# Fitting a nanobody to a helix and strand on an LmbE family protein

This site on an LmbE family protein from Burkholderiales poses a problem of mixed chemistry. Leucines and valines form a greasy patch where a helix runs beside a strand, while arginines and exposed backbone groups line its edges. A binder has to cover the hydrocarbon without leaving those polar groups stripped of water and short of partners.

The target sequence is: MDFVTTAERAATVAAPPRTRHIAGAGTPADVWQSWLARMGVTRHTSPPWLTPAQRLVVVAPHPDDEVLACGGLLHGHLARGGEALVVAVTDGEASHPGDPEWPAPRLAEQRRAESAAGLLRLSAGRALPVLRLGVPDGRVMRYAPRLQATLEALLQPGDVALTTWRWDGHPDHEACGAATVAAAARQGCTVAEAPVWMWHWADTRDPLIPWARLCAVPVAPDSAACKRHALALHATQRTPRAGGLPPILEEAILQRAEWGAEYFFVEP

The starting nanobody is: EVQLVESGGGLVQPGRSLTLSCAASGFTISNVLMGWYRQAPGKQRELVAAILRFYIRYADSVKGRFTISRDNAKNSIYLQMNSLRPEDTALYYCAANLIDYNKEYWGQGTQVTVSS

Computed backbone of the complex, before any changes:
């Protein structure tokens, strides 16, 4: 096993994009779909970087990220007899700040239950272990060395590690991305990085995003149905919040989840 | 204060067995990533076995021969090492990755020597 090569290749590939602000309505989903079709993103019904013999290790910053990033891929992998592990980094307890109905301990408990229900639907009776790390929501960067060390102990040579993109814009997503890439390099694992918030802040044709490394994995109809059902079970994220705040999962994100494909940055 | 104390190392003949123990104090091990690591002369330190709640991982070189276990009542982890080989000779360390403290802890190590 060569612990050095993956991290060194990841470290030399790209500088971060210049602008990563999650603000406003974002780029419309139909603009993205038109542009992705014209750009000719490589599509993999059976991605060469994930075979049924490999264990898929999903590192999710918050409850729902495992469904948003790769719910279709995860369902399909389990249906083909593949093994997987979900590493839940935080319990997402900071999504309703100041809400008298949702103090952080209660919200953590509720979001753990929502994630468990959603993952039960995605697993469809197959084994899907979940390890909850309890890192405080919103502070993953502070705990990055402990997260990386934990991931190094959990990953095995030949695993495929999947997480949120290291330049995704959300600090917890970026911290999970960076820690996972580093741990995978040490263990000789392949890494796939899902953009979740990139679609919101990026413009089409942004020259600093490594579009050449982006691939699409089509989501079969059965997998898409399971993904949609799992997202619906994250009720706290889909309803308005106190003080007139909109749901965390607004229409644009939900529309992107219905695209019929999932997108990943992968090393060649 | 957090402490990890290993015991059970020694000199053994090939094919024999040893049990290593690691007693933890200053924290409760039940939800902490615990592990056994080893370092042979001239080699990098490597994971031997790890345990976090229900999850257990072994290095390929020891799978089927070594068993990690946890006793929450004694706040200890163990490594049962069967069918020992000369290449298992190393200094064995107990380690804990305490996310709550944002820190890792290591024991002093216990020597295992497998020799005819």
């Amino acid at each position: 096993m060569d612990f050095v090569t993956t991290a060194e290749r990841a470290a030399t590939v790209a500088a971060p994009p210049r602008t990563r602000h999650i603000a406003g309505a974002g780029t419309p989903a139909d603009v993205w779909q038109s542009w992705l079709a014209r750009m000719g993103v490589t599509r993999h019904t059976s991605p060469p970087w994930l075979t049924p013999a490999q264990r898929l290790v999903v590192v999710a910053p918050h409850p729902d990220d495992e469904v948003l990033a790769c719910g279709g891929l995860l369902h399909g992998h389990l249906a083909r007899g593949g093994e997987a592990l979900v590493v839940a980094v935080t319990d997402g307890e900071a999504s309703h700040p100041g809400d008298p109905e949702w103090p952080a301990p209660r919200l953590a408990e509720q979001r753990r239950a929502e994630s468990a229900a959603g993952l039960l639907r995605l697993s469809a009776g197959r084994a899907l272990p979940v390890l909850r790390l309890g890192v405080p929501d919103g502070r993953v960067m502070r705990y990055a060395p402990r997260l990386q060390a934990t991931l190094e102990a959990l990953l095995q040579p030949g695993d495929v590690a999947l997480t949120t993109w290291r330049w995704d814009g959300h600090p917890d997503h970026e911290a999970c991305g960076a820690a996972t890439v580093a741990a995978a390099a040490r263990q000789g694992c392949t890494v796939a990085e899902a953009p979740v918030w990139m679609w919101h802040w990026a413009d089409t044709r942004d020259p600093l995003i490594p579009w050449a490394r982006l691939c699409a994995v089509p989501v079969a109809p059965d997998s898409a149905a399971c993904k949609r059902h799992a997202l619906a079970l994250h009720a706290t994220q889909r309803t308005p919040r106190a003080g007139g705040l909109p749901p965390i999962l607004e229409e644009a994100i939900l529309q992107r989840a219905e695209w019929g494909a999932e997108y990943f940055f992968v090393e060649p | 204060e957090v402490q990890l104390v290993e015991s059970g190392g020694g000199l053994v003949q090939p094919g024999r067995s040893l049990t290593l123990s690691c007693a933890a104090s200053g924290f409760t091990i039940s939800n902490v990533l615990m592990g056994w690591y080893r370092q042979a002369p001239g080699k990098q330190r490597e994971l031997v076995a790890a345990i976090l709640r229900f999850y257990i991982r072994y290095a390929d070189s020891v799978k089927g021969r070594f068993t990690i276990s946890r006793d929450n009542a004694k706040n200890s982890i163990y490594l049962q090492m069967n069918s020992l080989r000369p290449e298992d000779t190393a200094l064995y360390y107990c380690a804990a990755n305490l996310i709550d403290y944002n820190k890792e802890y290591w024991g002093q190590g216990t020597q295992v020597t497998v020799s005819s």

Residues are numbered sequentially along each chain, not by an antibody scheme. All structures and binding changes here are computed predictions, and none has been measured.

In the starting model, the nanobody's CDR2 lays Leu52, Phe54 and Tyr55 around target Leu131, and Leu33 of CDR1 rests on the target helix. CDR3 meets the same helix around target Arg142, Tyr143 and Arg146. This design is the first running best.

## 1. R57H

R57H seems to diminish predicted affinity sharply. Binder Arg57, in CDR2, hydrogen bonds to the backbone of target Glu152 and Leu155 and lies against Gln156, where the helix ends. With histidine there, the nanobody cannot be placed with confidence. A compact, rigid ring may be unable to present a donor to this backbone at a useful angle. The running best keeps its arginine.

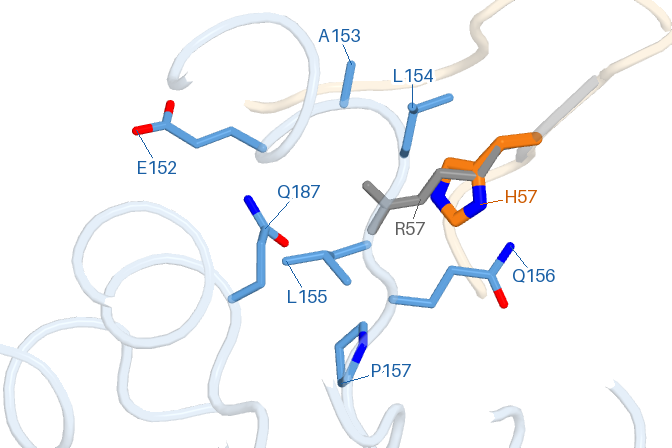
R57H laid onto the earlier design's pose near target Glu152, Leu155 and Gln156, with the old side chain gray, the new one orange and target residues blue. Here and below, any dashes link polar atoms that lie close in one sampled model; the discussion ignores those that don't recur across predictions.

## 2. L52W+I99V+N102M

Variant L52W+I99V+N102M has a predicted affinity similar to that of the running best. Binder Leu52 touches target Leu131, whereas tryptophan also covers Leu85, Pro129 and Val130. In CDR3, shortening Ile99 to valine gives up target Val135 and leaves only a brush with Arg132 and Leu133. Binder Asn102 hydrogen bonds to the target's Arg142 backbone and leans on Tyr143, while methionine instead lies against target Leu133, Val135, Arg146 and Leu147.

The nanobody also shifts. Its Ala50 takes over target Ala153 from Leu33, its Arg53 and Tyr55 take over target Pro129 from Phe54, and Tyr55 no longer packs against target Leu154. Gains and losses plausibly cancel, though the replacements cannot be judged separately. None is carried forward.

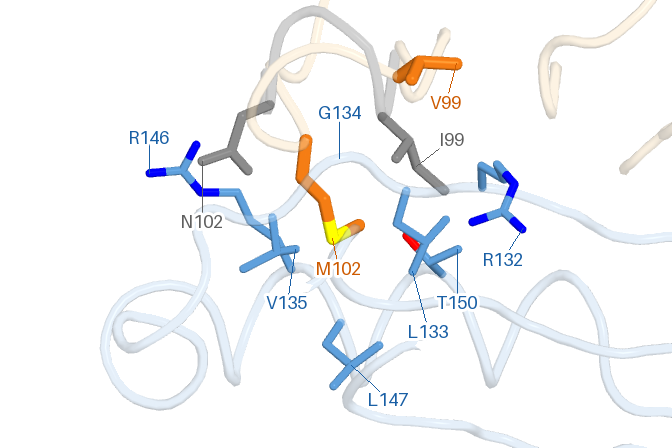
N102M and I99V, with the old binder laid onto the new pose, near target Leu133, Val135, Arg146 and Leu147.

## 3. K103W

With K103W, the nanobody is predicted to grip the target far less well. Binder Lys103, in CDR3, only grazes target Arg146, yet the tryptophan variant has no reliable binding mode. So faint a contact does not explain the loss, although the bulky indole could disturb the loop. The replacement is dropped.

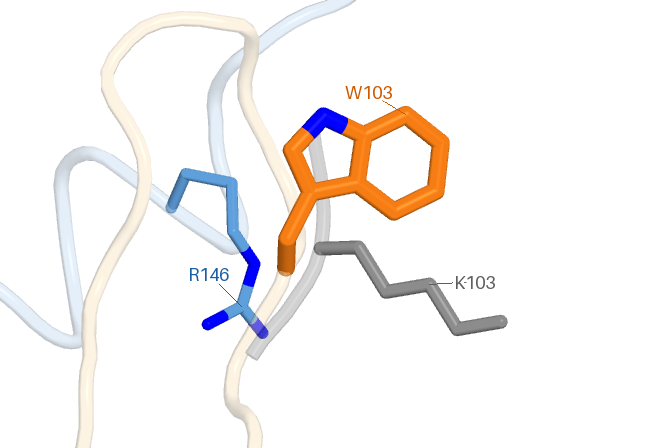
K103W laid onto the earlier design's pose, beside target Arg146.

## 4. D100Q

D100Q appears to enhance computed affinity greatly. Binder Asp100, in CDR3, has no consistent partner, whereas glutamine settles against Gly134 in a target loop. Next door, binder Ile99 gains packing with target Arg146 and Leu147. Hydrogen bonds are lost from binder Arg57 to the target's Glu152 backbone and from binder Asn97 to the target's Arg146 side chain.

A longer, neutral amide probably costs less to press against the loop than a carboxylate does, letting CDR3 sit more snugly. This variant becomes the running best.

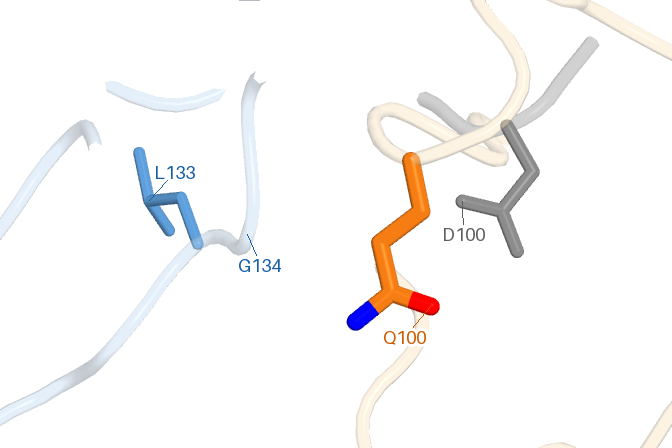
D100Q beside target Leu133 and Gly134.

## 5. Q100F

For variant Q100F, modelled affinity is far lower than for the running best. Binder Gln100 rests on target Gly134, but phenylalanine yields no trustworthy complex to inspect. Since both residues are neutral, removing the original charge is apparently not enough, and a slender, flexible, polar side chain may matter too. Gln100 stays.

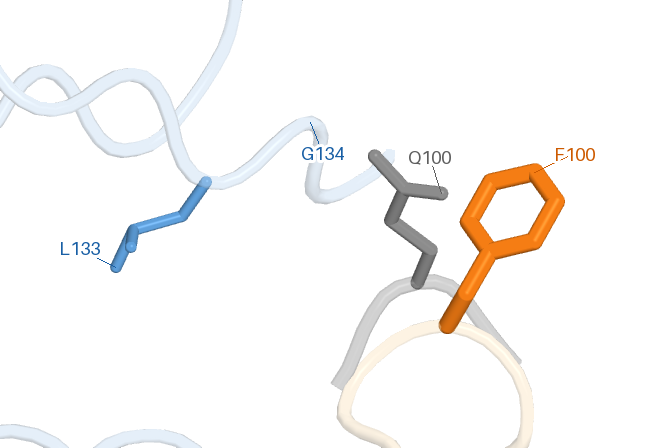
Q100F with target Leu133 and Gly134.

## 6. S30E+R57N+Y101E

With S30E+R57N+Y101E, the nanobody is expected to hold the target better. In the running best, binder Arg57 now lies on target Ala153 and hydrogen bonds to Gln187. Asparagine keeps that packing and exchanges the Gln187 bond for bonds to the target backbone at Ala153 and Leu155. Binder Gln100 also gains a hydrogen bond to the backbone of target Leu133.

Binder position 30, in CDR1, has no lasting contact before or after, and Y101E removes only a glancing touch on target Tyr143. A short amide suits the exposed backbone at a helix end, but the added glutamates could also help near an arginine-bearing site, so no one replacement earns the credit. All three pass into the new running best.

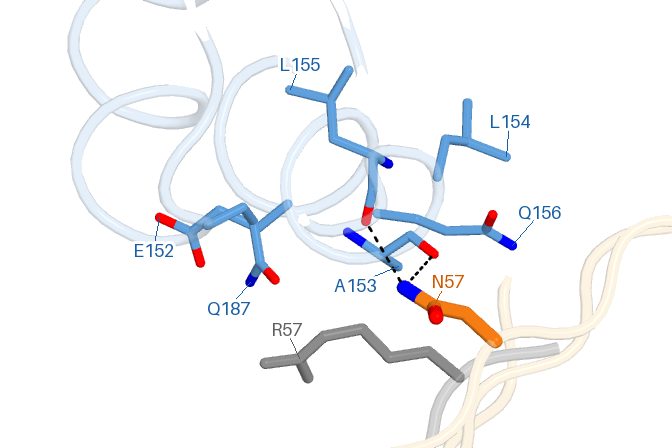
R57N among target Ala153, Leu155, Gln156 and Gln187.

## 7. L33I+A50F+N102I

L33I+A50F+N102I seems to weaken predicted binding severely. Beforehand, binder Leu33 sits on target Thr150 and Ala153, binder Ala50 just reaches Ala153, and binder Asn102 engages the target's Arg142 backbone and Tyr143. Afterwards, the nanobody's position is too uncertain to assign contacts.

Phenylalanine may crowd the helix, a beta-branched residue may fit poorly at 33, and isoleucine at 102 has no side-chain hydrogen bonding group. Any of these could be responsible, and the set is discarded.

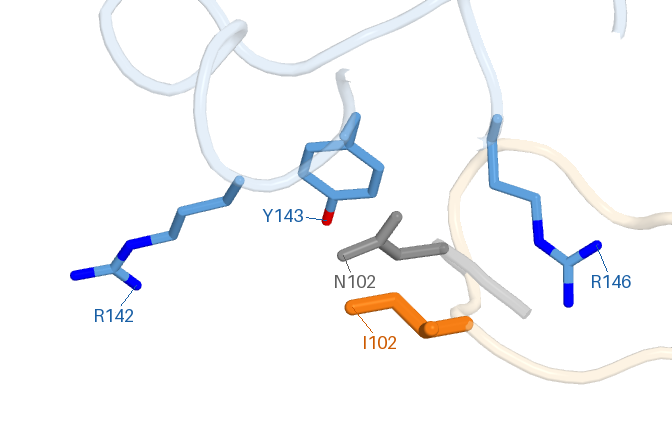
N102I near target Arg142, Tyr143 and Arg146.

## 8. I99Y

Variant I99Y falls far below the running best in computed affinity. Binder Ile99 nestles among target Leu133, Val135, Arg146 and Leu147, between loop and helix. Tyrosine gives no dependable docking arrangement. The likely reason is that this largely apolar recess suits a compact aliphatic group and cannot take a long ring tipped with a hydroxyl. Ile99 is retained.

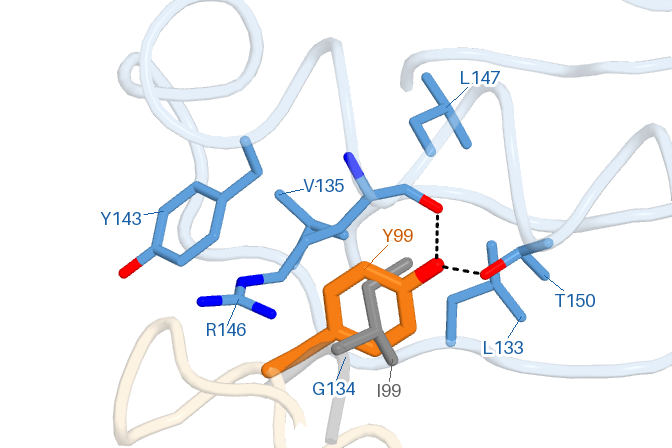
I99Y among target Leu133, Val135, Arg146 and Leu147.

## 9. E104Y

With E104Y, the modelled grip on the target is much weaker. Binder Glu104, in CDR3, both lies against target Arg146 and forms a salt bridge with it. Tyrosine preserves the packing but loses the ion pair, which suggests that charge is the main contribution of this position. The glutamate remains.

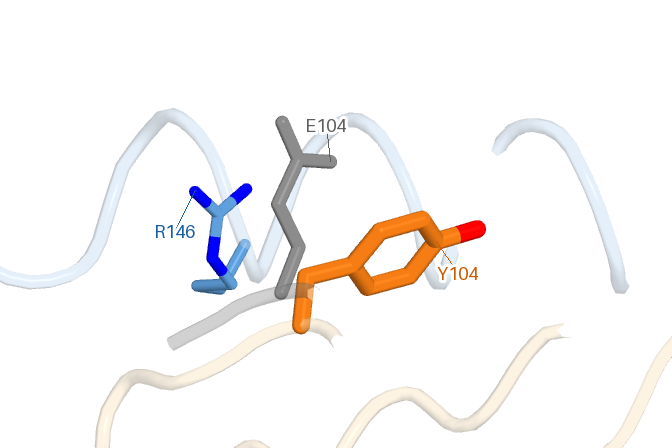
E104Y beside target Arg146.

## 10. L33R

L33R appears to reduce predicted affinity greatly. Binder Leu33 fits against target Thr150 and Ala153, while arginine only skims Ala149 and Ala153. The nanobody moves, and its Leu52 comes off target Leu131. These small, neutral helix residues offer a guanidinium no countercharge, and accommodating the long chain probably disturbs CDR2 as well. The running best is unchanged.

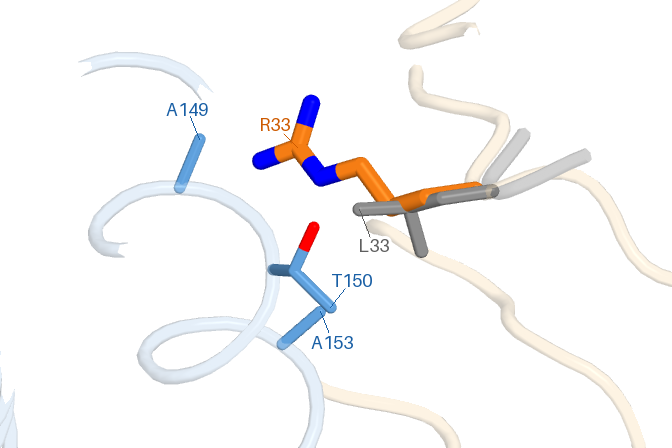
L33R near target Ala149, Thr150 and Ala153.

## 11. N102G

Variant N102G has a lower predicted affinity than the running best. Binder Asn102 hydrogen bonds to the backbone of target Arg142 and rests against Tyr143, whereas glycine makes only marginal contact with target Tyr143 and Arg146. The missing amide, perhaps with added loop flexibility, would account for a loss that is clear but not drastic. Asn102 is kept.

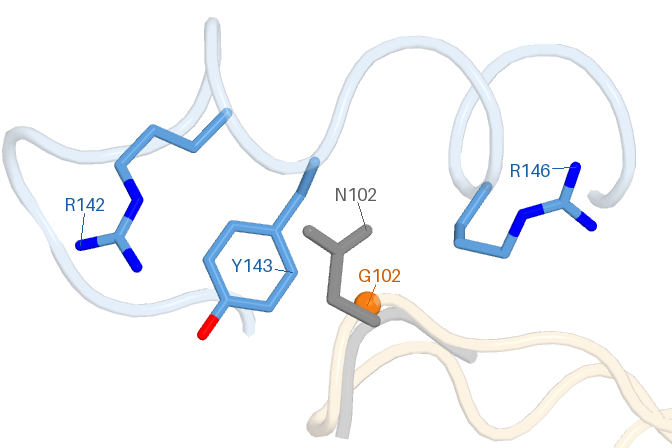
N102G with target Arg142, Tyr143 and Arg146.

## 12. L33Y

With L33Y, the nanobody is expected to bind far more weakly. Tyrosine keeps leucine's contacts with target Thr150 and Ala153 and adds Ala149, but binder Leu52 again parts from target Leu131. As with arginine, a larger residue on the helix may prop CDR2 away from the strand, so extra local contact can cost more than it brings. Leu33 stays in place.

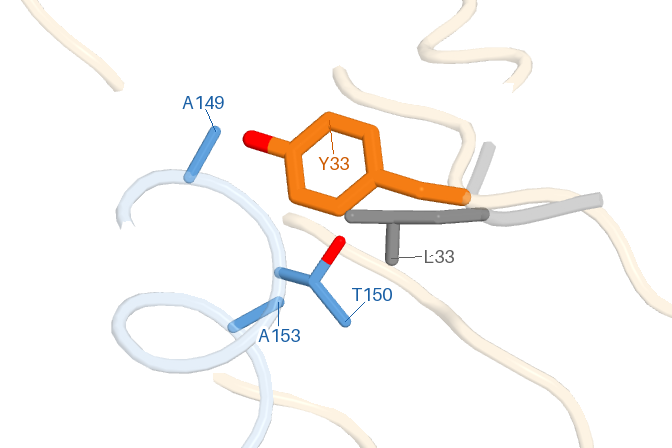
L33Y beside target Ala149, Thr150 and Ala153.

## 13. L52I

L52I seems to leave computed affinity intact. Leucine and isoleucine at this CDR2 position both lie against target Leu131, so the hydrophobic contact appears indifferent to where the side chain branches. The running best keeps Leu52.

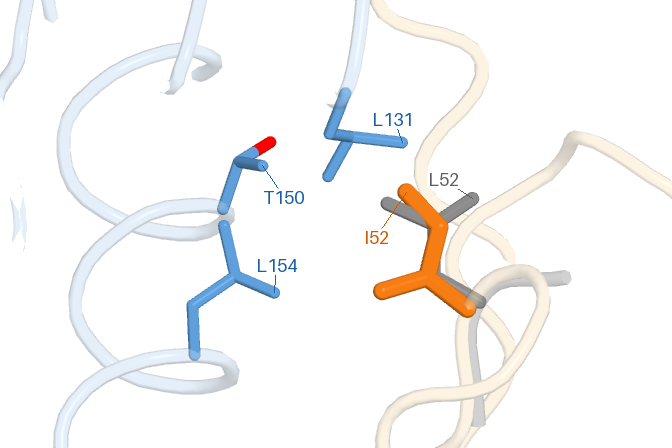
L52I near target Leu131, Thr150 and Leu154.

## 14. K103L

For variant K103L, predicted affinity is far higher than for the running best. Leucine, like the lysine it replaces in CDR3, hardly reaches target Arg146, so the contacts do not explain the gain. Removing a positive charge near that arginine might help, but tryptophan also removes it and fares badly, so size or shape presumably matters as well. The replacement is carried forward.

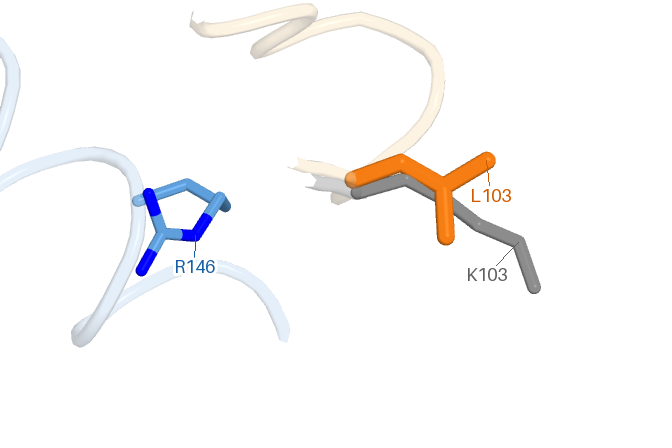
K103L beside target Arg146.

## The resulting design

The best design overall carries S30E+R57N+D100Q+Y101E+K103L. It is predicted to bind far better than the starting nanobody, and its interface is modelled with confidence.

Its sequence is: EVQLVESGGGLVQPGRSLTLSCAASGFTIENVLMGWYRQAPGKQRELVAAILRFYINYADSVKGRFTISRDNAKNSIYLQMNSLRPEDTALYYCAANLIQENLEYWGQGTQVTVSS

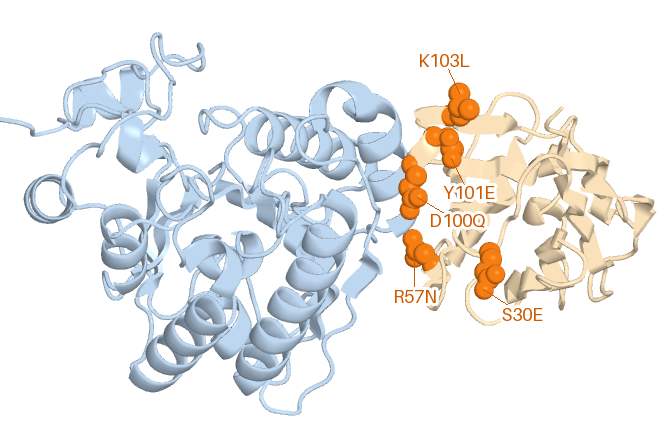
The whole final complex, with the target pale blue, the binder pale orange and the side chains that differ from the start as orange spheres.

## What this target wants from a binder

The predictions favor a closely fitted hydrophobic centre. Binder Leu33 covers target Thr150 and Ala153, with framework Leu47 also on Ala153, and binder Ile99 fills the recess by target Val135 and Leu147. Binder Leu52, for which isoleucine serves about equally, joins Phe54 and Tyr55 around target Leu131.

Around that centre, they favor neutral amides facing the target backbone: binder Asn57 at Ala153 and Leu155, Asn97 at Arg146, Gln100 at Leu133 and Asn102 at Arg142. Target Arg146 calls for a carboxylate at binder 104, with leucine preferred at 103. The case for binder Leu47, Phe54, Tyr55 and Asn97 rests on contacts alone, and Asn57 is tested only together with Glu30 and Glu101.

The models argue against arginine or tyrosine at binder 33, histidine at 57, glycine at 102, loss of the charge at 104, and large aromatic rings at 99, 100 or 103. At these positions, they favor matching the size and polarity of the target surface over adding bulk.